A phenylalanine on a helix of a bacterial peptidase lay at the centre of this binding site, ringed by side chains from a designed nanobody. All structures and binding effects described here were computed, and none was measured in a laboratory.

The peptidase target: MIRSFRHKGLRRFFEDDEASKLPADMLERIRTILSFLDAASKIEELDQPSFRLHPLKGRLRGLWAITVRANWRIVFGFEDGGAIDVDFMDYH

The starting nanobody: EVQLVESGGGLVQPGRSLTLSCAASGFDMSTNFSGWYRQAPGKQRELVAAILGGYIMYADSVKGRFTISRDNAKNSIYLQMNSLRPEDTALYYCAASKWKPHPYYWGQGTQVTVSS

Residues are numbered sequentially along each chain, without an antibody numbering scheme. The target's Phe36 was surrounded by the nanobody's Phe33 in CDR1 and Ala50, Leu52, Tyr55 and Met57 in CDR2, while CDR3 reached toward the target's Phe13 and Phe14. Each step was made on the best design so far, called the parent, and only replacements that improved on it were carried forward.

Step 1, W99E, replaced a CDR3 tryptophan that lay against the target's Phe13, Phe14, Asp17, Arg31 and Leu34 and hydrogen-bonded to Asp17 and the Phe13 backbone. Predicted affinity fell. The glutamate lost these contacts and sat near the like charge of Asp17, although the binder gained some contacts elsewhere. Lost nonpolar surface probably mattered, perhaps along with repulsion.

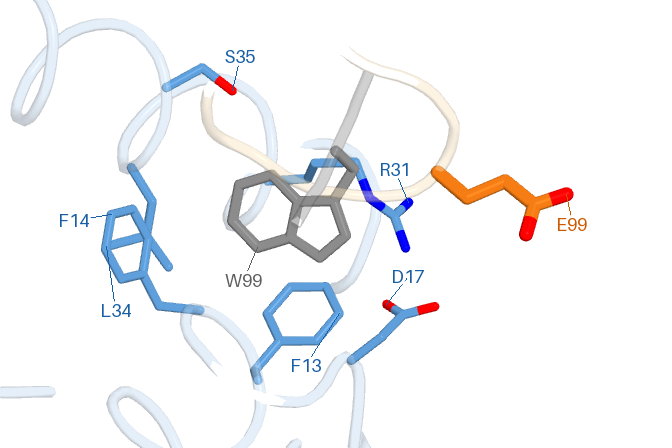
W99E is shown with the old side chain in gray, the new one in orange, and target residues including Phe13, Phe14, Asp17 and Arg31 in blue. Here and below, any dashes link polar atoms that lie close in one sampled model; the discussion ignores those that don't recur across predictions.

Step 2, A59Y, enlarged a CDR2 alanine that only grazed the target's Glu45. The variant was predicted to bind worse. The tyrosine rested against the target's Glu44 and Glu45, so there was more contact than before, and the reason for the loss was unclear.

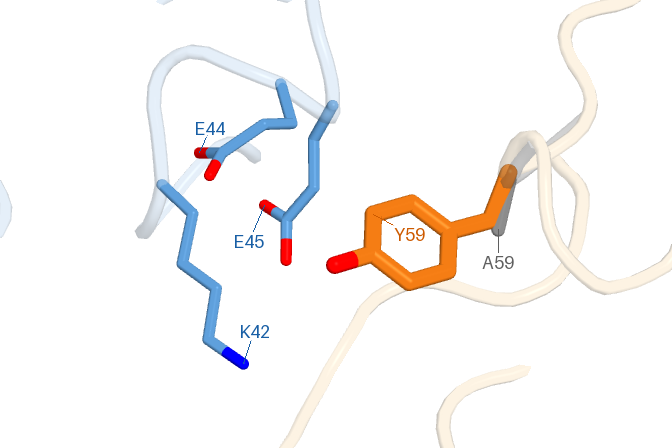
A59Y appears beside target Lys42, Glu44 and Glu45, with the old binder laid onto the new pose.

In step 3, F33W altered the CDR1 ring that touched the target's Ser35, Phe36 and Ala39. This was predicted to diminish binding. Tryptophan kept Ser35 and Ala39 but lost Phe36, suggesting that its larger ring system fitted poorly against the helix.

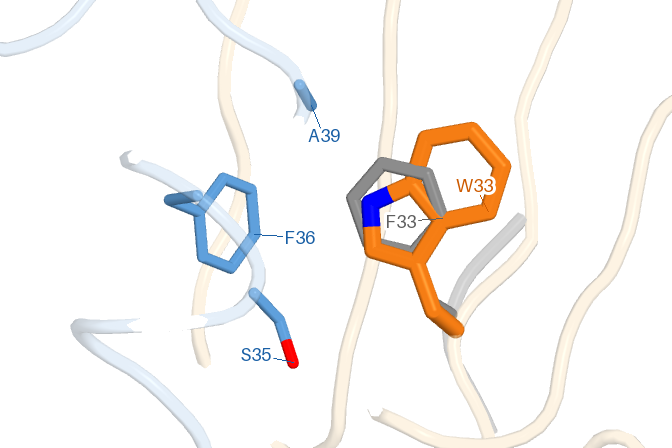
F33W is shown with target Ser35, Phe36 and Ala39.

Step 4, A50L, lengthened a CDR2 side chain whose methyl group met the target's Phe36. The result was inferior by the score. Leucine touched the target's Ala39 instead, and the binder's Met57 reached target Ala40. The space beside Phe36 may have been too small for a branched side chain.

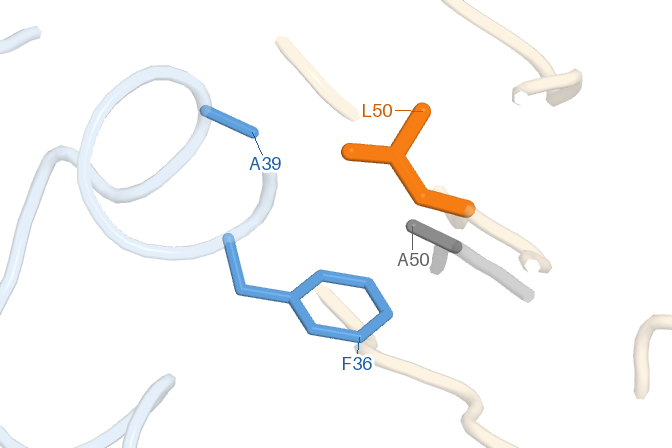
A50L is drawn next to target Phe36 and Ala39.

Step 5, L52I, exchanged isomers at a CDR2 position lying against the target's Thr32 and Phe36. The replacement was predicted to be damaging. Isoleucine had the same partners, so the contacts offered no explanation, although branching closer to the backbone could have altered the fit.

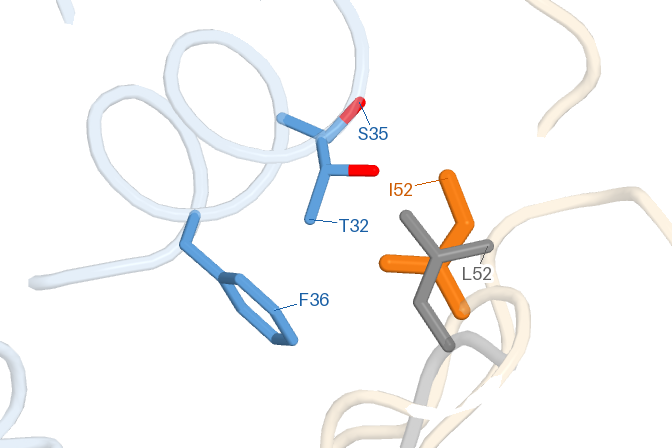
L52I appears with target Thr32, Ser35 and Phe36.

Step 6, W99V+K100E, changed both the CDR3 tryptophan, with its broad footprint, and the adjacent lysine, which touched the target's Phe14. Predicted affinity fell sharply. Val99 only brushed the target's Asp17 and Arg31, whereas Glu100 kept Phe14 and hydrogen-bonded to target Ser35. The missing indole ring was the likelier cause, but the two effects were not separated.

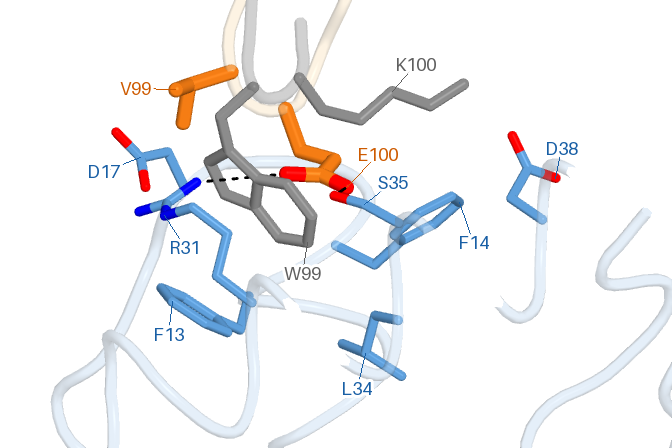
W99V+K100E is shown among target residues including Phe14, Asp17, Arg31 and Ser35.

Step 7 was I56T+H102K. Ile56 in CDR2 had marginal contact with the target's Phe36 and Gln48, and His102 in CDR3 had no stable partner. The pair was predicted to boost binding and became part of the parent. Thr56 made a backbone hydrogen bond to Gln48, while Lys102 remained without a steady contact. A smaller, polar residue may have let CDR2 settle, though neither replacement could be credited alone.

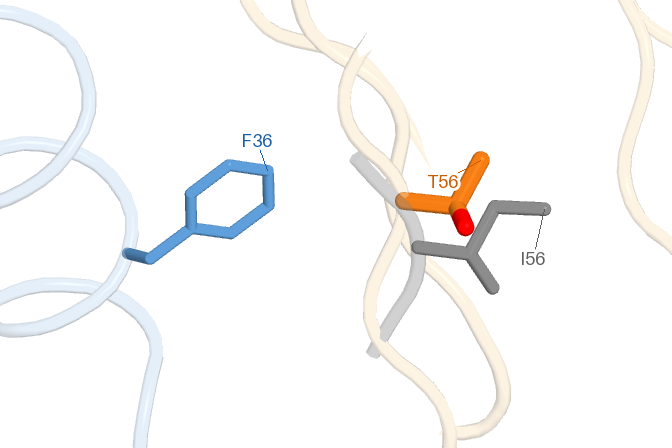
I56T is drawn with target Phe36.

In step 8, F33I put an aliphatic side chain in place of the ring that met the target's Ser35, Phe36 and Ala39. It was predicted to be tolerated, with no clear gain, and was not kept. Isoleucine held Ser35 and Phe36 but not Ala39. The binder's Met57 gained target Ala40, while its Lys63 lost a hydrogen bond to the backbone of target Asp47, so the changes may have cancelled.

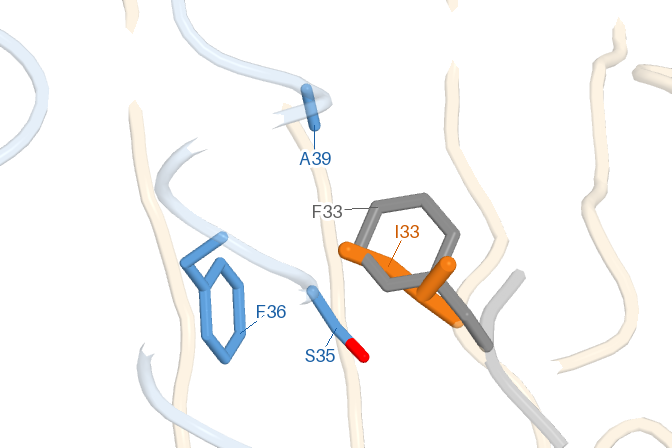
F33I is shown against target Ser35, Phe36 and Ala39.

Step 9, A59Y+W99E, combined replacements of the alanine near the target's Glu45 and the tryptophan on the patch around target Phe14. The variant was predicted to bind far worse. Tyr59 touched the target's Glu45 and Lys42, hydrogen-bonding to the latter, and Glu99 made only a backbone hydrogen bond to target Arg31. Each replacement had been unfavorable alone, and the new polar bonds apparently could not compensate.

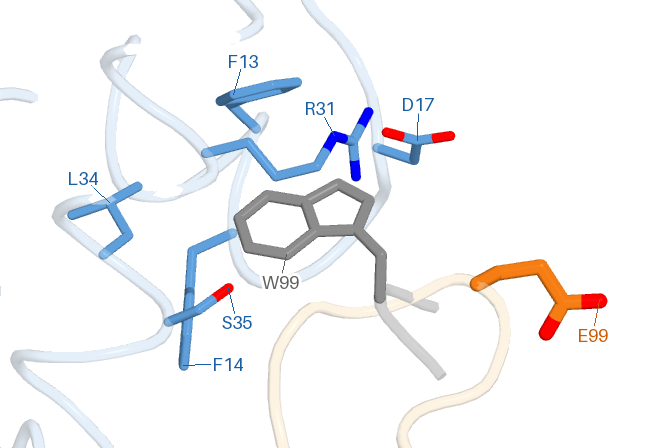
W99E appears with target residues including Phe13, Phe14, Asp17 and Arg31.

Step 10, A50F, placed an aromatic ring at the small CDR2 position touching the target's Phe36. This was predicted to be severely damaging. The complex could not be modelled reliably, so no new contacts could be assigned. Taken with A50L, the result suggested that the penalty here grew with side-chain size.

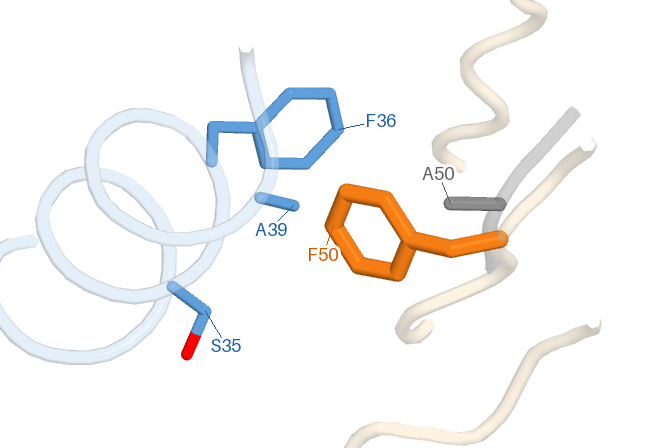
A50F is drawn beside target Ser35, Phe36 and Ala39.

Step 11, G53D, added a carboxylate at a CDR2 glycine that had no lasting contact with the target. Predicted affinity was essentially unchanged, and glycine stayed. The aspartate formed a salt bridge with the target's Arg31 but also approached its Glu28, so attraction and repulsion plausibly offset each other.

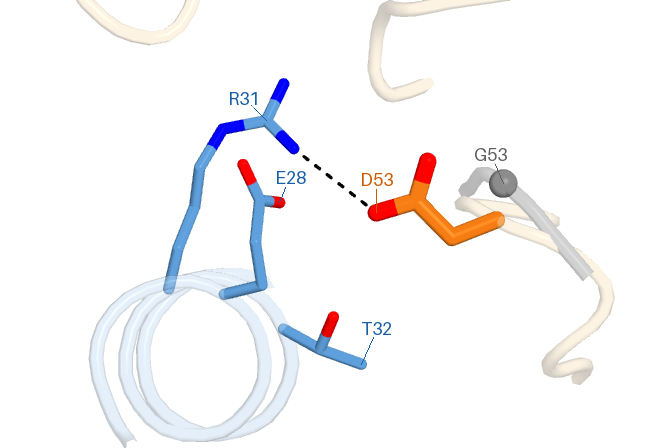
G53D is shown with target Glu28, Arg31 and Thr32.

In step 12, P103Q replaced a CDR3 proline that likewise had no stable partner on the target. The change was predicted to be advantageous and was carried forward. Glutamine made no steady contact either, but the binder's neighbouring Tyr104 gained a hydrogen bond to target Asp38. Releasing proline's backbone constraint may have allowed the loop to present that tyrosine better.

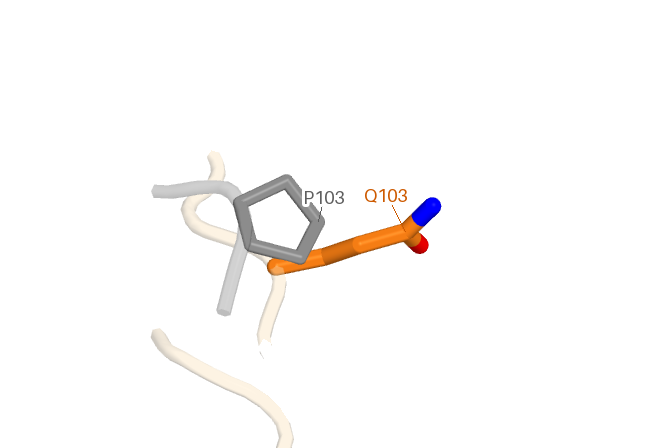
P103Q is shown with no target residue close enough to be drawn.

Step 13, F33K, introduced a charge where the CDR1 ring lay on the target's Ser35, Phe36 and Ala39. Predicted affinity fell. Lysine reached the same residues, so the loss probably arose from the kind of contact: a flexible, charged chain is costly to bury against a largely nonpolar surface.

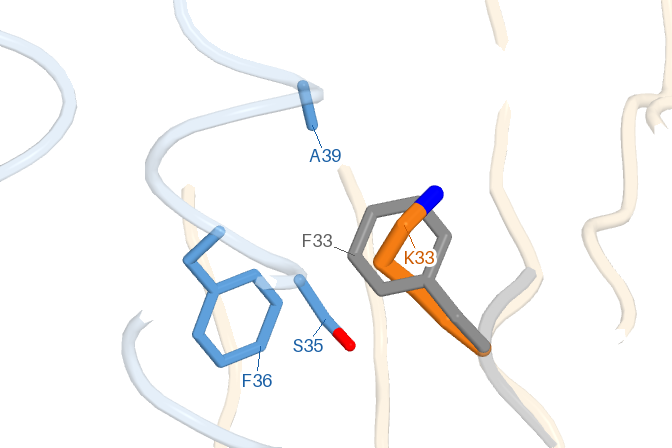
F33K appears beside target Ser35, Phe36 and Ala39.

Step 14, T56D+W99Y, changed the threonine with a backbone bond to the target's Gln48 and the tryptophan bonded to target Asp17. It was predicted to diminish binding greatly. Asp56 preserved the backbone bond, but Tyr99 touched only the target's Arg31. The binder's Thr31 lost its backbone bond to Arg31 and its Met57 lost target Ala39, while its Lys102 gained a salt bridge to target Asp38. Tyrosine seemed unable to cover the tryptophan's patch, although the aspartate may have shared the blame.

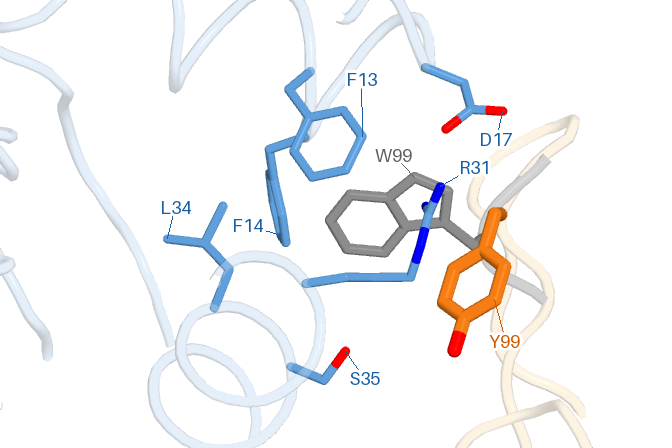
W99Y is drawn among target residues including Phe13, Phe14, Asp17 and Arg31.

Step 15, Y104R, replaced the CDR3 tyrosine that hydrogen-bonded to the target's Asp38. The variant was predicted to bind about as well as the parent and was not adopted. Despite its complementary charge, arginine made only glancing contact with Asp38. The tyrosine's bond therefore seemed dispensable, and may not fully explain the gain from P103Q.

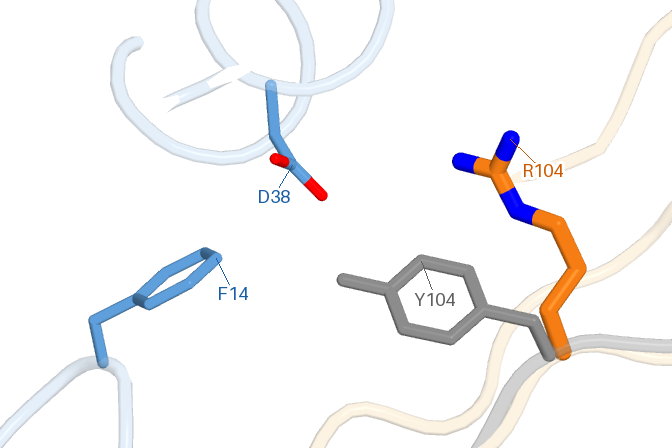
Y104R is shown with target Phe14 and Asp38.

Step 16 repeated F33I on a parent that now carried Gln103, with the old ring still touching the target's Ser35, Phe36 and Ala39. Predicted affinity rose, and the replacement was kept. Isoleucine again held Ser35 and Phe36. In the binder's framework, Tyr37 gained a hydrogen bond to the backbone of target Ala39 and Leu47 a backbone bond to target Ser41, while Met57 in CDR2 reached target Leu46. The smaller side chain may have let the framework approach, a benefit that apparently depended on the parent, given the neutral result in step 8.

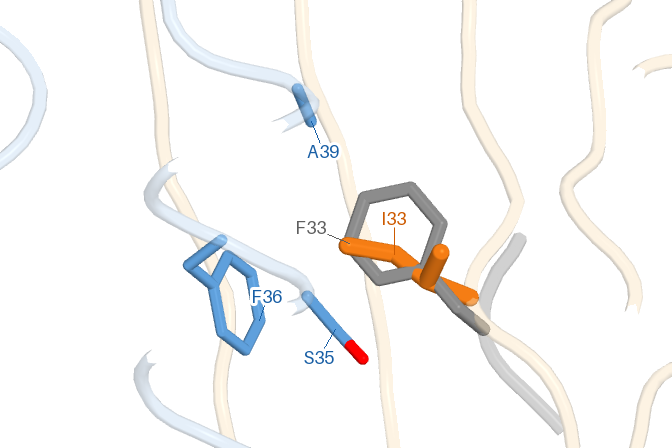
F33I is drawn with target Ser35, Phe36 and Ala39.

In step 17, N32F enlarged a CDR1 asparagine that lightly touched the target's Arg31. The variant was far inferior by the score. Phenylalanine found no steady partner. The binder's Thr31 and Leu47 lost their backbone bonds to the target and its Met57 lost target Leu46, although its Trp99 gained a bond to target Ser35. These scattered losses suggested that the ring disturbed CDR1 and shifted the binder.

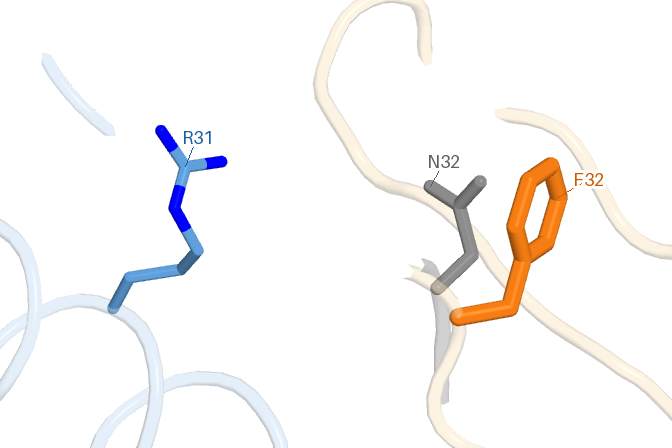
N32F appears near target Arg31.

Step 18, K102I, replaced a CDR3 lysine that by then rested against the target's Phe14. The variant was predicted to bind worse and was set aside. Isoleucine also touched Phe14, so the contacts did not account for the loss. Greater hydrophobicity beside an aromatic ring was evidently no guarantee of improvement.

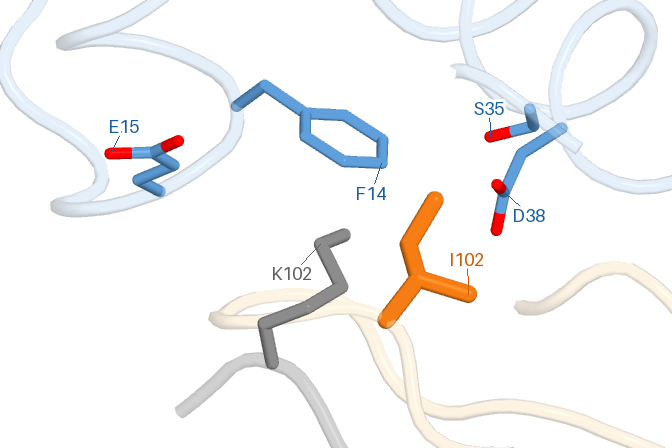
K102I is shown with target Phe14, Glu15, Ser35 and Asp38.

The best design was the product of step 16, carrying F33I+I56T+H102K+P103Q. It was predicted to bind far better than the starting nanobody, and its interface was modelled with confidence.

Its sequence: EVQLVESGGGLVQPGRSLTLSCAASGFDMSTNISGWYRQAPGKQRELVAAILGGYTMYADSVKGRFTISRDNAKNSIYLQMNSLRPEDTALYYCAASKWKPKQYYWGQGTQVTVSS

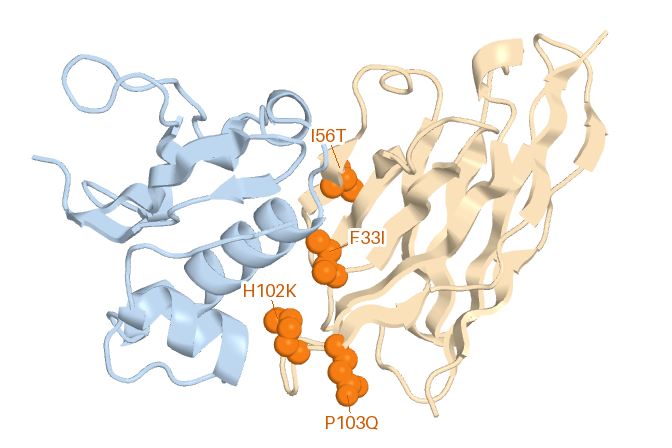
The whole final complex is shown with the target in pale blue, the binder in pale orange, and side chains that differ from the start as orange spheres.

The predictions favored a binder that covered two largely nonpolar patches on this target. Around the target's Phe36, the interface was carried by the binder's Ile33, Ala50, Leu52, Tyr55 and Met57, of which the last two were never varied. Position 33 suited a hydrophobic side chain no larger than phenylalanine, position 50 a small alanine, and position 52 leucine over isoleucine. On the patch formed by the target's Phe13, Phe14, Arg31 and Leu34, the binder's Trp99 supplied both a broad ring and a hydrogen bond to target Asp17, and every variant lacking it was predicted to bind worse.

At the margins, the predictions favored the binder's Thr56 together with Lys102, glutamine over proline at 103, and a pose that allowed backbone-mediated hydrogen bonds with the target's Arg31, Ala39, Ser41 and Gln48. They argued against added bulk at binder positions 32, 33, 50 and 59, lysine at 33 and isoleucine at 102. Charges placed near an opposite charge, at binder positions 53 and 104, brought no predicted gain.